# Mutating a minibinder against a DsbD N-terminal domain protein

The surface this binder covers is made mostly of loops, with a hydrophobic patch on neighboring strands and several acidic side chains. It belongs to a thiol:disulfide interchange protein DsbD N-terminal domain-containing protein. All structures and outcomes here are computed, and none has been confirmed by experiment.

Target sequence: MKTAILAGLLSLLFASAPARAGNEAPNGAEIRLLTGPIQGAAAQMGLEIALLPGWKTYWRSPGDAGIPPTIETGGSQNIAGVEIAFPAPERFGEGLGQSVGYTAPVVLPLAVRLADPGRPARLVAKVMIGVCRDICLPVEVEVEARIDPKARPAPGQVAAIEEALRQVPVRVEGTAPLAVASVAREAAPKTGNGPETLVVTVVSDRPEEQQDLFAEGPEGWALPLPVRLDREGGRTRWRVALEGLPPGASPKGAALRFTVVTPDRAVEQAWRLD

Starting binder, 74 residues: DRLYALGPSLDPNSALLQVFQKDPSGEFVIYAEYTARADGDDDELEAFIDEGDFTEEERRHIRRIVRRRRERRR

Computed backbone of the complex, before any changes:
Amino acid sequence: MKTAILAGLLSLLFASAPARAGNEAPNGAEIRLLTGPIQGAAAQMGLEIALLPGWKTYWRSPGDAGIPPTIETGGSQNIAGVEIAFPAPERFGEGLGQSVGYTAPVVLPLAVRLADPGRPARLVAKVMIGVCRDICLPVEVEVEARIDPKARPAPGQVAAIEEALRQVPVRVEGTAPLAVASVAREAAPKTGNGPETLVVTVVSDRPEEQQDLFAEGPEGWALPLPVRLDREGGRTRWRVALEGLPPGASPKGAALRFTVVTPDRAVEQAWRLD
Amino acid sequence: DRLYALGPSLDPNSALLQVFQKDPSGEFVIYAEYTARADGDDDELEAFIDEGDFTEEERRHIRRIVRRRRERRR
């Protein structure tokens, strides 16, 4: 067609063919695998969640409402295991809609173990995440990457993975410049309503830095978000209500995980009650 | 099985609870939606819960999502 005189080839003019071309992202994010360095059997990869502006996605424990990421890699070749690391999250949303996760593009580091480190591997990841802006959408995609021990990874992808790793909370045990120093159980109020609570004390060598706390319980627990009580010097106290336990569960002996986040650093700390 | 998301709604004093479930083809679809108003009461919530085919565990979960958010607002 010519109208396009232009036409001679017109196929596209199609082009102005209104915009049907890709102007709408159906899922609010693009997902791909990033390839990083390989050392022996360890391949450092990343899951890039390239959120569109205004879209958000969830942490591994987004609260009692939210869609935590899952990755299934059983269709892979020459892969012995995959572990997901999560950069420090933030609270997002307002009022009734508050959740925990990421409000900008994020890379989840993947620690990939090769079964045979001398041979190429194929990582096939079936990924499910939730993304939200005006509405929330479950997104399922399958992505794959070839892992070649002899190939040099792209510097831009290496840099993105390294930045994401710097944002992963550092595991600490015992005393550290930023750490959970104590967890005390407080009985339910004598009068009125209210559950037993935990009072979590966080110590910091930077008493003025902003701080957030997240708490995770054993599987099936849905602990509420911690509420800050007070701060004196380098000590900040947080309250976590012991609610959302499965029927029959007891706090005694429970394995908890605390994540402390500041603008410059984050730590993660296992804690067993009692 | 089911996924639960609580996000913004058109009314800034409300949140939209979406319940997702896989259909026979394996694709997630919306099974149920509930506009949880900050000043809403339990009667509306229970009516929503009773309309769906929810297990007792799912009913507890839905109640926790909505009530905990309303309590935190205070």

At the start, the binder's strands lie against target I67, M128, C136 and P138, while its second helix meets the loops bearing target D64, L96 and E243. Each variant is made from the running best and compared with it. Mutations always refer to the binder.

1. What does I65N+R70L do to the second helix, where I65 rests on target D64 and A65 and R70 grazes target L96? It brings a large predicted loss, so the starting design stays. No reliable pose emerges. Replacing a packed isoleucine with polar asparagine is the likelier cause, though the mutations are not tested separately.

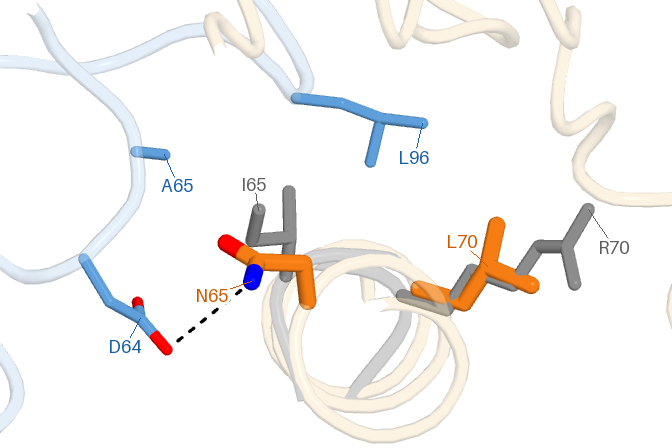
I65N+R70L near target D64, A65 and L96, with old side chains in gray, new ones in orange and target residues in blue. Only one of the repeated predictions is pictured each time, with dashes for its possible hydrogen bonds; the text follows the consensus of the predictions, so the two can differ.

2. Does I30T matter, given that I30 in the third strand has no consistent contact with the target? The variant is predicted to bind better and becomes the running best. T30 only brushes target L10, and the binder moves, losing the hydrogen bond from H61 to the target D64 backbone and the contact of R64 with target G244. These contacts do not explain the gain.

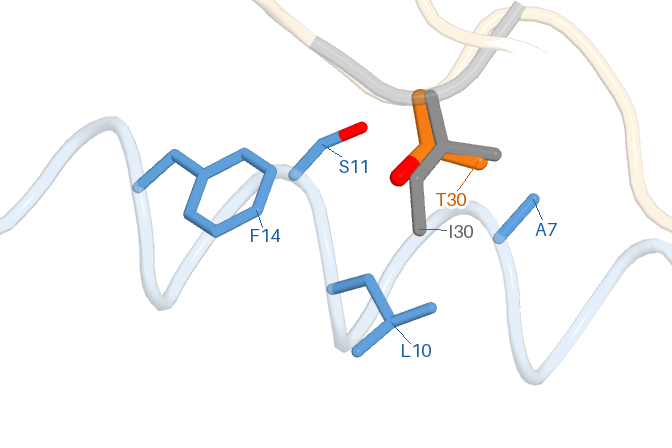
I30T near target A7, L10, S11 and F14, with the old binder overlaid on the new pose.

3. Binder Y4 shares a backbone hydrogen bond with target G66, A5 touches target C136, and P8 touches target D134. R68 forms salt bridges with target D64 and E243 and also contacts target A222 and P224. How does Y4F+A5K+P8R+R68E fare? It is strongly disfavored by the calculation, and the binder cannot be placed with confidence. Putting glutamate between two acidic residues is a plausible cause, although lysine could also crowd the small site of A5.

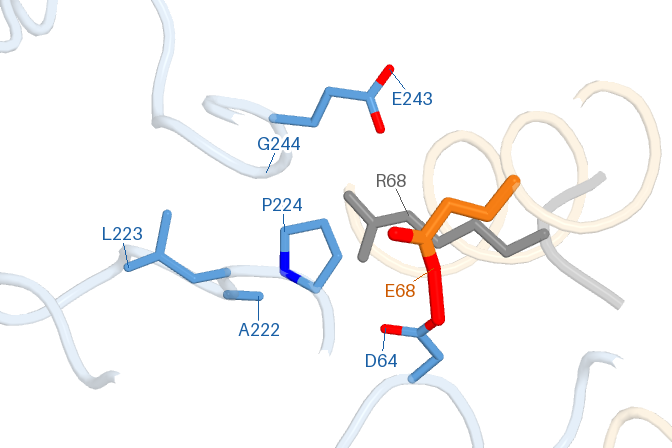
R68E with target D64, A222, P224 and E243.

4. What follows from F48D+R60W, when F48 in the first helix makes no lasting target contact and R60 in the second lies against target P247? A large predicted loss follows. W60 meets target G244, L245 and P246, and the shifted binder adds contacts with target A65, I135 and C136, so added contacts need not mean a better design. D48 stays off the target, but a charge replacing phenylalanine may destabilize the binder's own fold.

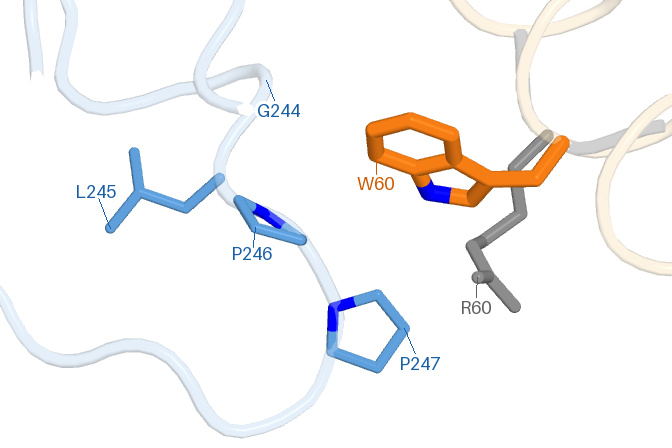
R60W with target G244, L245, P246 and P247.

5. F20 in the second strand and F28 in the third both press on target P138, and F28 also meets target E140. What is the effect of F20L+F28I? The variant is predicted to bind far worse and has no dependable pose. Aromatic rings stack well against proline, which suggests that hydrophobicity alone is not enough at one or both positions.

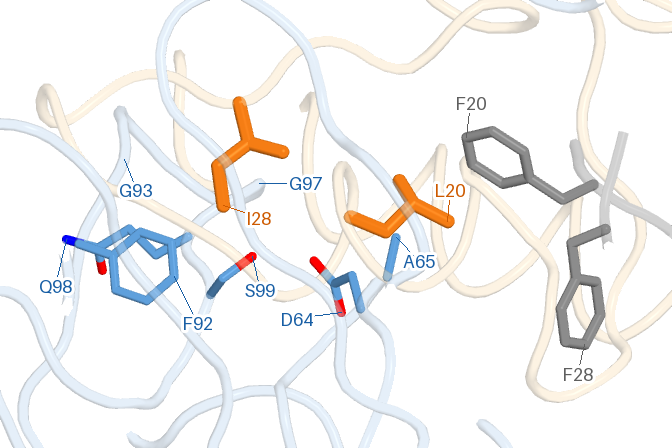
F20L+F28I overlaid on the earlier design's pose, with target D64, A65, F92 and Q98 among the residues drawn.

6. How does Q18M compare, given that Q18 in the second strand lies against target C136 and hydrogen-bonds to its backbone? The prediction is essentially unchanged, and the running best keeps Q18. The pose shifts and M18 holds no steady contact, so the glutamine's hydrogen bond appears dispensable.

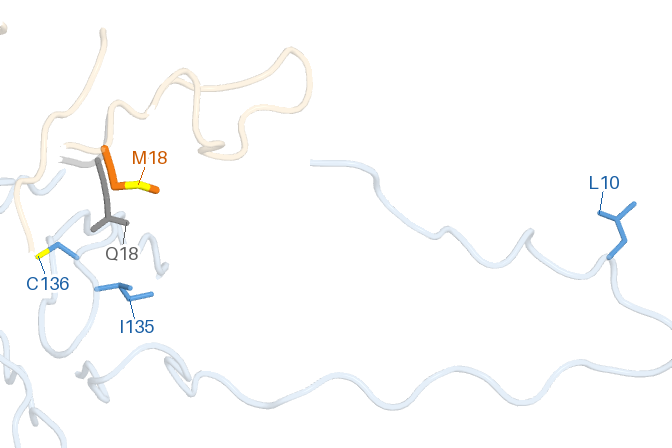
Q18M with target L10, I135 and C136.

7. T35 in the third strand has no regular partner on the target, while R69 in the second helix now rests on target G97. What does T35I+R69Y do? It gives a predicted gain, and both mutations are carried forward. Y69 lies against target L96, I35 remains off the interface, and a shift brings R72 onto target G97. An aromatic ring suits a leucine neighbor and may account for the gain, though I35 could contribute through the fold.

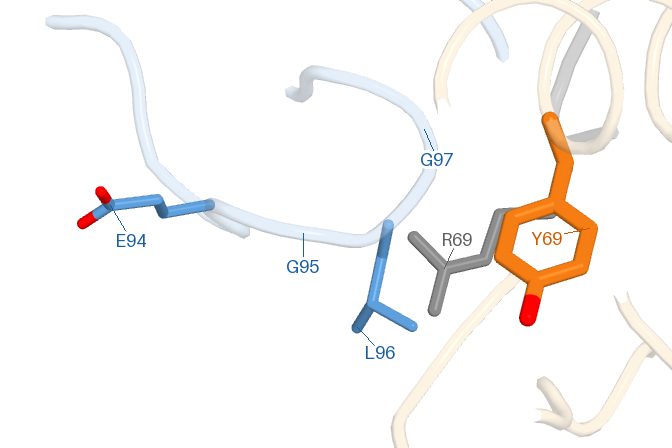
R69Y with target E94, G95, L96 and G97.

8. In the third strand, G26 grazes target E140 and Y31 has no stable contact. R68 still bridges target D64 and E243, and R72 pairs with target D64 while touching target G97. What becomes of G26N+Y31E+R68V+R72S? The calculation strongly disfavors it and finds no trustworthy placement. Removing two positive charges from around target D64 probably hurts, but the strand mutations may share the blame.

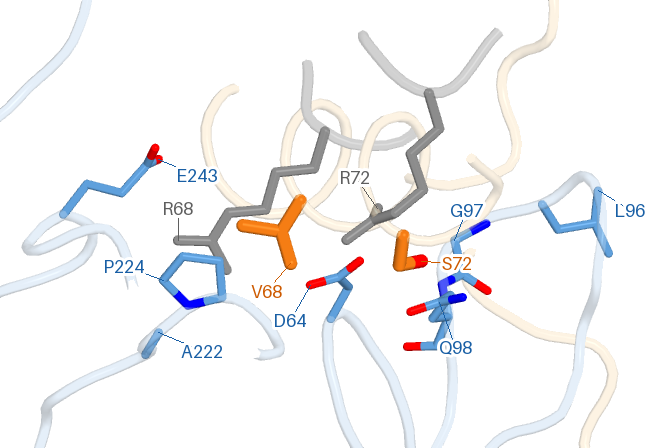
R68V+R72S overlaid on the earlier design's pose, with target D64, G97, A222, P224 and E243.

9. Y4F+Y69F+R72A+R73L alters Y4, bonded by its backbone to target G66, and the end of the second helix. There Y69 meets target L96, R72 meets target D64 and G97, and R73 skims target G95. How does this set perform? It produces a large predicted loss, with the pose left uncertain. Each tyrosine loses only a hydroxyl, so removing the arginines may matter more, but no single cause is isolated.

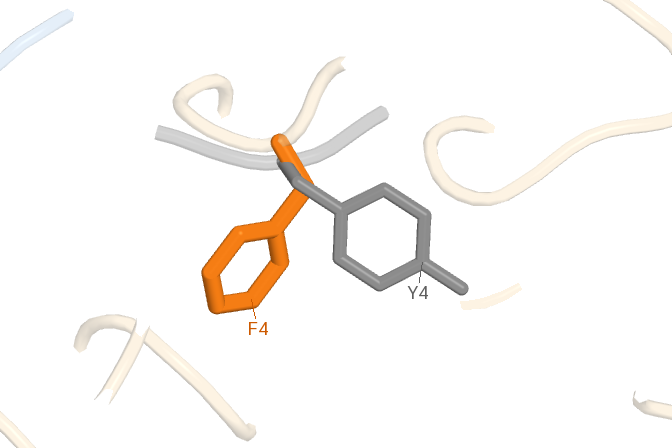
Y4F, with no target residue near enough to be drawn.

10. What happens with E33V, at a third-strand position that only brushes target I5? Predicted binding stays about level, and the mutation is not kept. In a shifted pose, V33 lightly touches target I5 and L6, consistent with a peripheral position that asks little of its side chain.

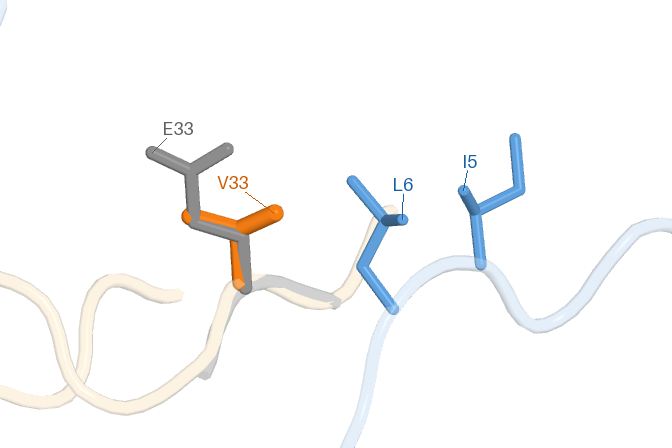
E33V near target I5 and L6, with the old binder overlaid on the new pose.

11. Binder Y31 and R67 lack steady target contacts, whereas Y4 bonds to target G66 and Y69 leans on target L96. Where does Y4F+Y31Q+R67M+Y69Q land? It is predicted to bind worse. F4 keeps the backbone bond, Q31 grazes target S11, M67 stays clear, and Q69 hardly reaches target L96. The binder shifts and picks up contacts with target S11, A19 and Q98. Losing the ring against target L96 is one reasonable explanation.

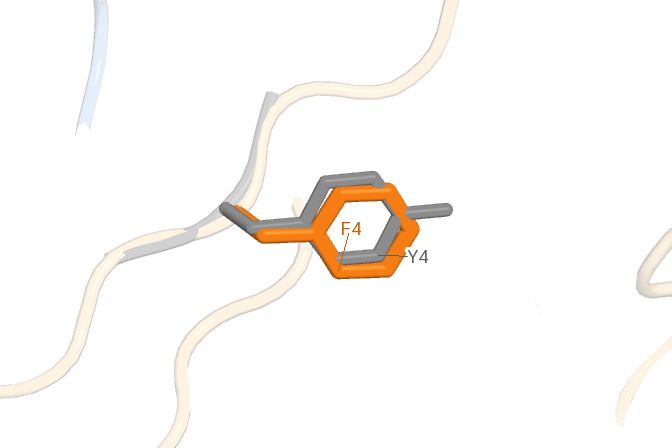
Y4F, with the old binder overlaid on the new pose and no target residue close enough to show.

12. Does T30Q change anything, with T30 now making no consistent target contact? The calculation rates it about the same, so T30 stays. Q30 also lacks a partner. As the pose shifts, F28 reaches target M128 and R64 reaches target G244, while K22 loses its salt bridge with target E140. These changes may offset one another, and either polar residue seems acceptable here.

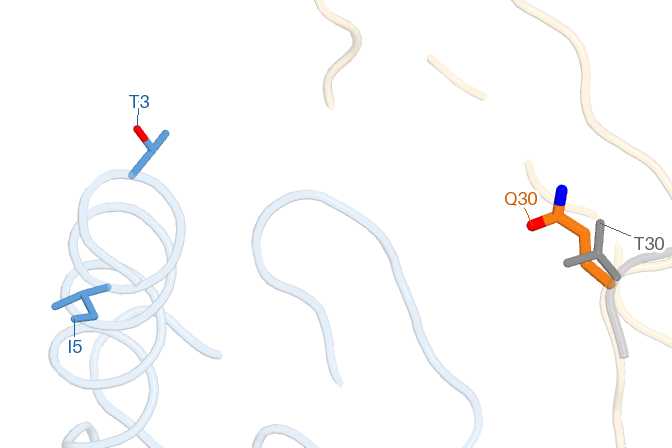
T30Q with target T3 and I5.

13. Binder L10 sits in a loop without a steady contact, Q18 bonds to the target C136 backbone, E33 skims target I5, and R72 engages target D64 and G97. What does L10P+Q18R+E33V+R72H bring? It is favored by the calculation and becomes the running best. R18 lies on target I135, H72 keeps target G97 without the salt bridge, and P10 and V33 make no lasting contact. The first strand resettles: a backbone bond from L6 to target A65 replaces that from Y4 to target G66, L3 trades target I67 for P138, and A5 gains target I67. P8 leaves target L96. The new strand fit may underlie the gain, but no one mutation can be credited, and E33V alone was neutral.

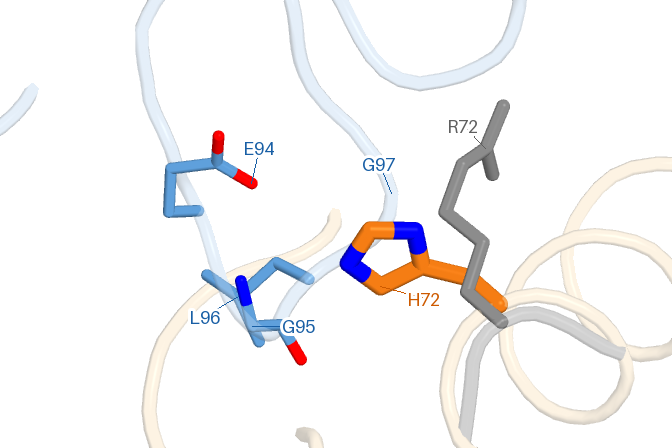
R72H near target E94, G95, L96 and G97, with the old binder overlaid on the new pose.

14. Y4 now lightly touches the target loop from D64 to I67, A5 sits against target I67 and C136, and A32 and I35 are off the interface. How does Y4V+A5Y+A32L+I35L fare? It is predicted to bind far worse and is dropped. V4 grazes target A65 and G66, and Y5 keeps target C136 but not I67. H61 gains a hydrogen bond to target D64, while P8 loses target D134 and H72 loses target G97. Tyrosine may be too bulky for position 5, though the other mutations could also contribute.

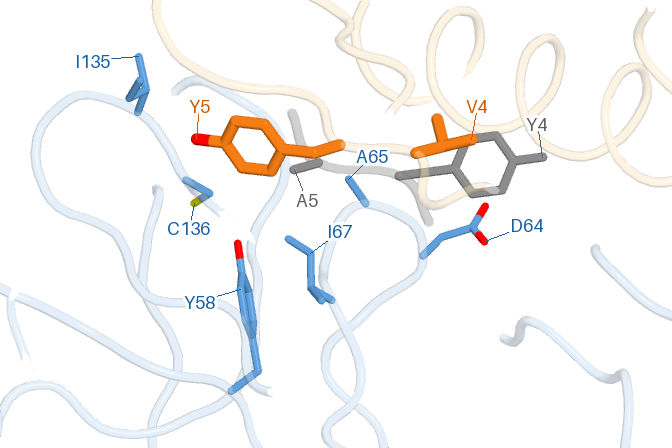
Y4V+A5Y with target Y58, D64, A65, I67, I135 and C136.

The best design overall is variant 13, which carries L10P+Q18R+I30T+E33V+T35I+R69Y+R72H. It is predicted to bind far better than the start, with a confidently modelled interface.

Final sequence: DRLYALGPSPDPNSALLRVFQKDPSGEFVTYAVYIARADGDDDELEAFIDEGDFTEEERRHIRRIVRRYREHRR

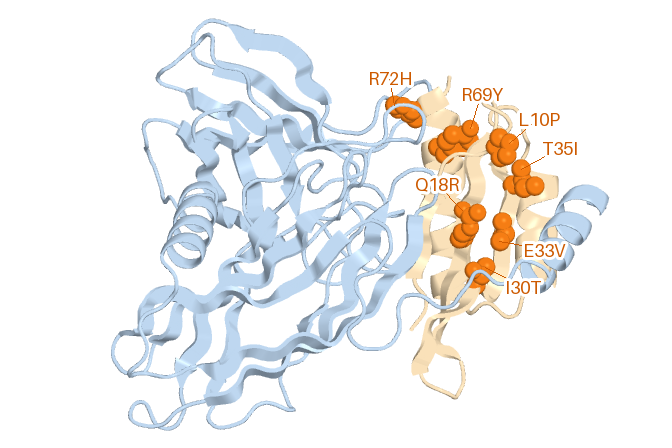
The final complex, with the target in pale blue, the binder in pale orange and side chains that differ from the start as orange spheres.

On the target's hydrophobic patch, the predictions favor aromatic F20 and F28 around target P138, with L3 beside them and a small A5 against target I67 and C136. At the edges, the best design has L6 bonded through its backbone to target A65, R18 on target I135 and K22 paired with target E140.

Along the second helix, they favor positive charge facing the acidic loops: R68 bridges target D64 and E243, and R64 also pairs with target D64. They also favor hydrophobic I65 over target D64 and A65, and tyrosine at 69 against target L96. Position 72 can do without a salt bridge, and position 30 does better with threonine than with isoleucine.

The predictions argue against removing or reversing the charge at 68, making 65 polar, replacing both rings at 20 and 28, enlarging 5, or putting a charge at 48. Every variant that replaces Y4 also loses. Each of these warnings rests on mutations made in combination, so the part played by any single position remains an inference.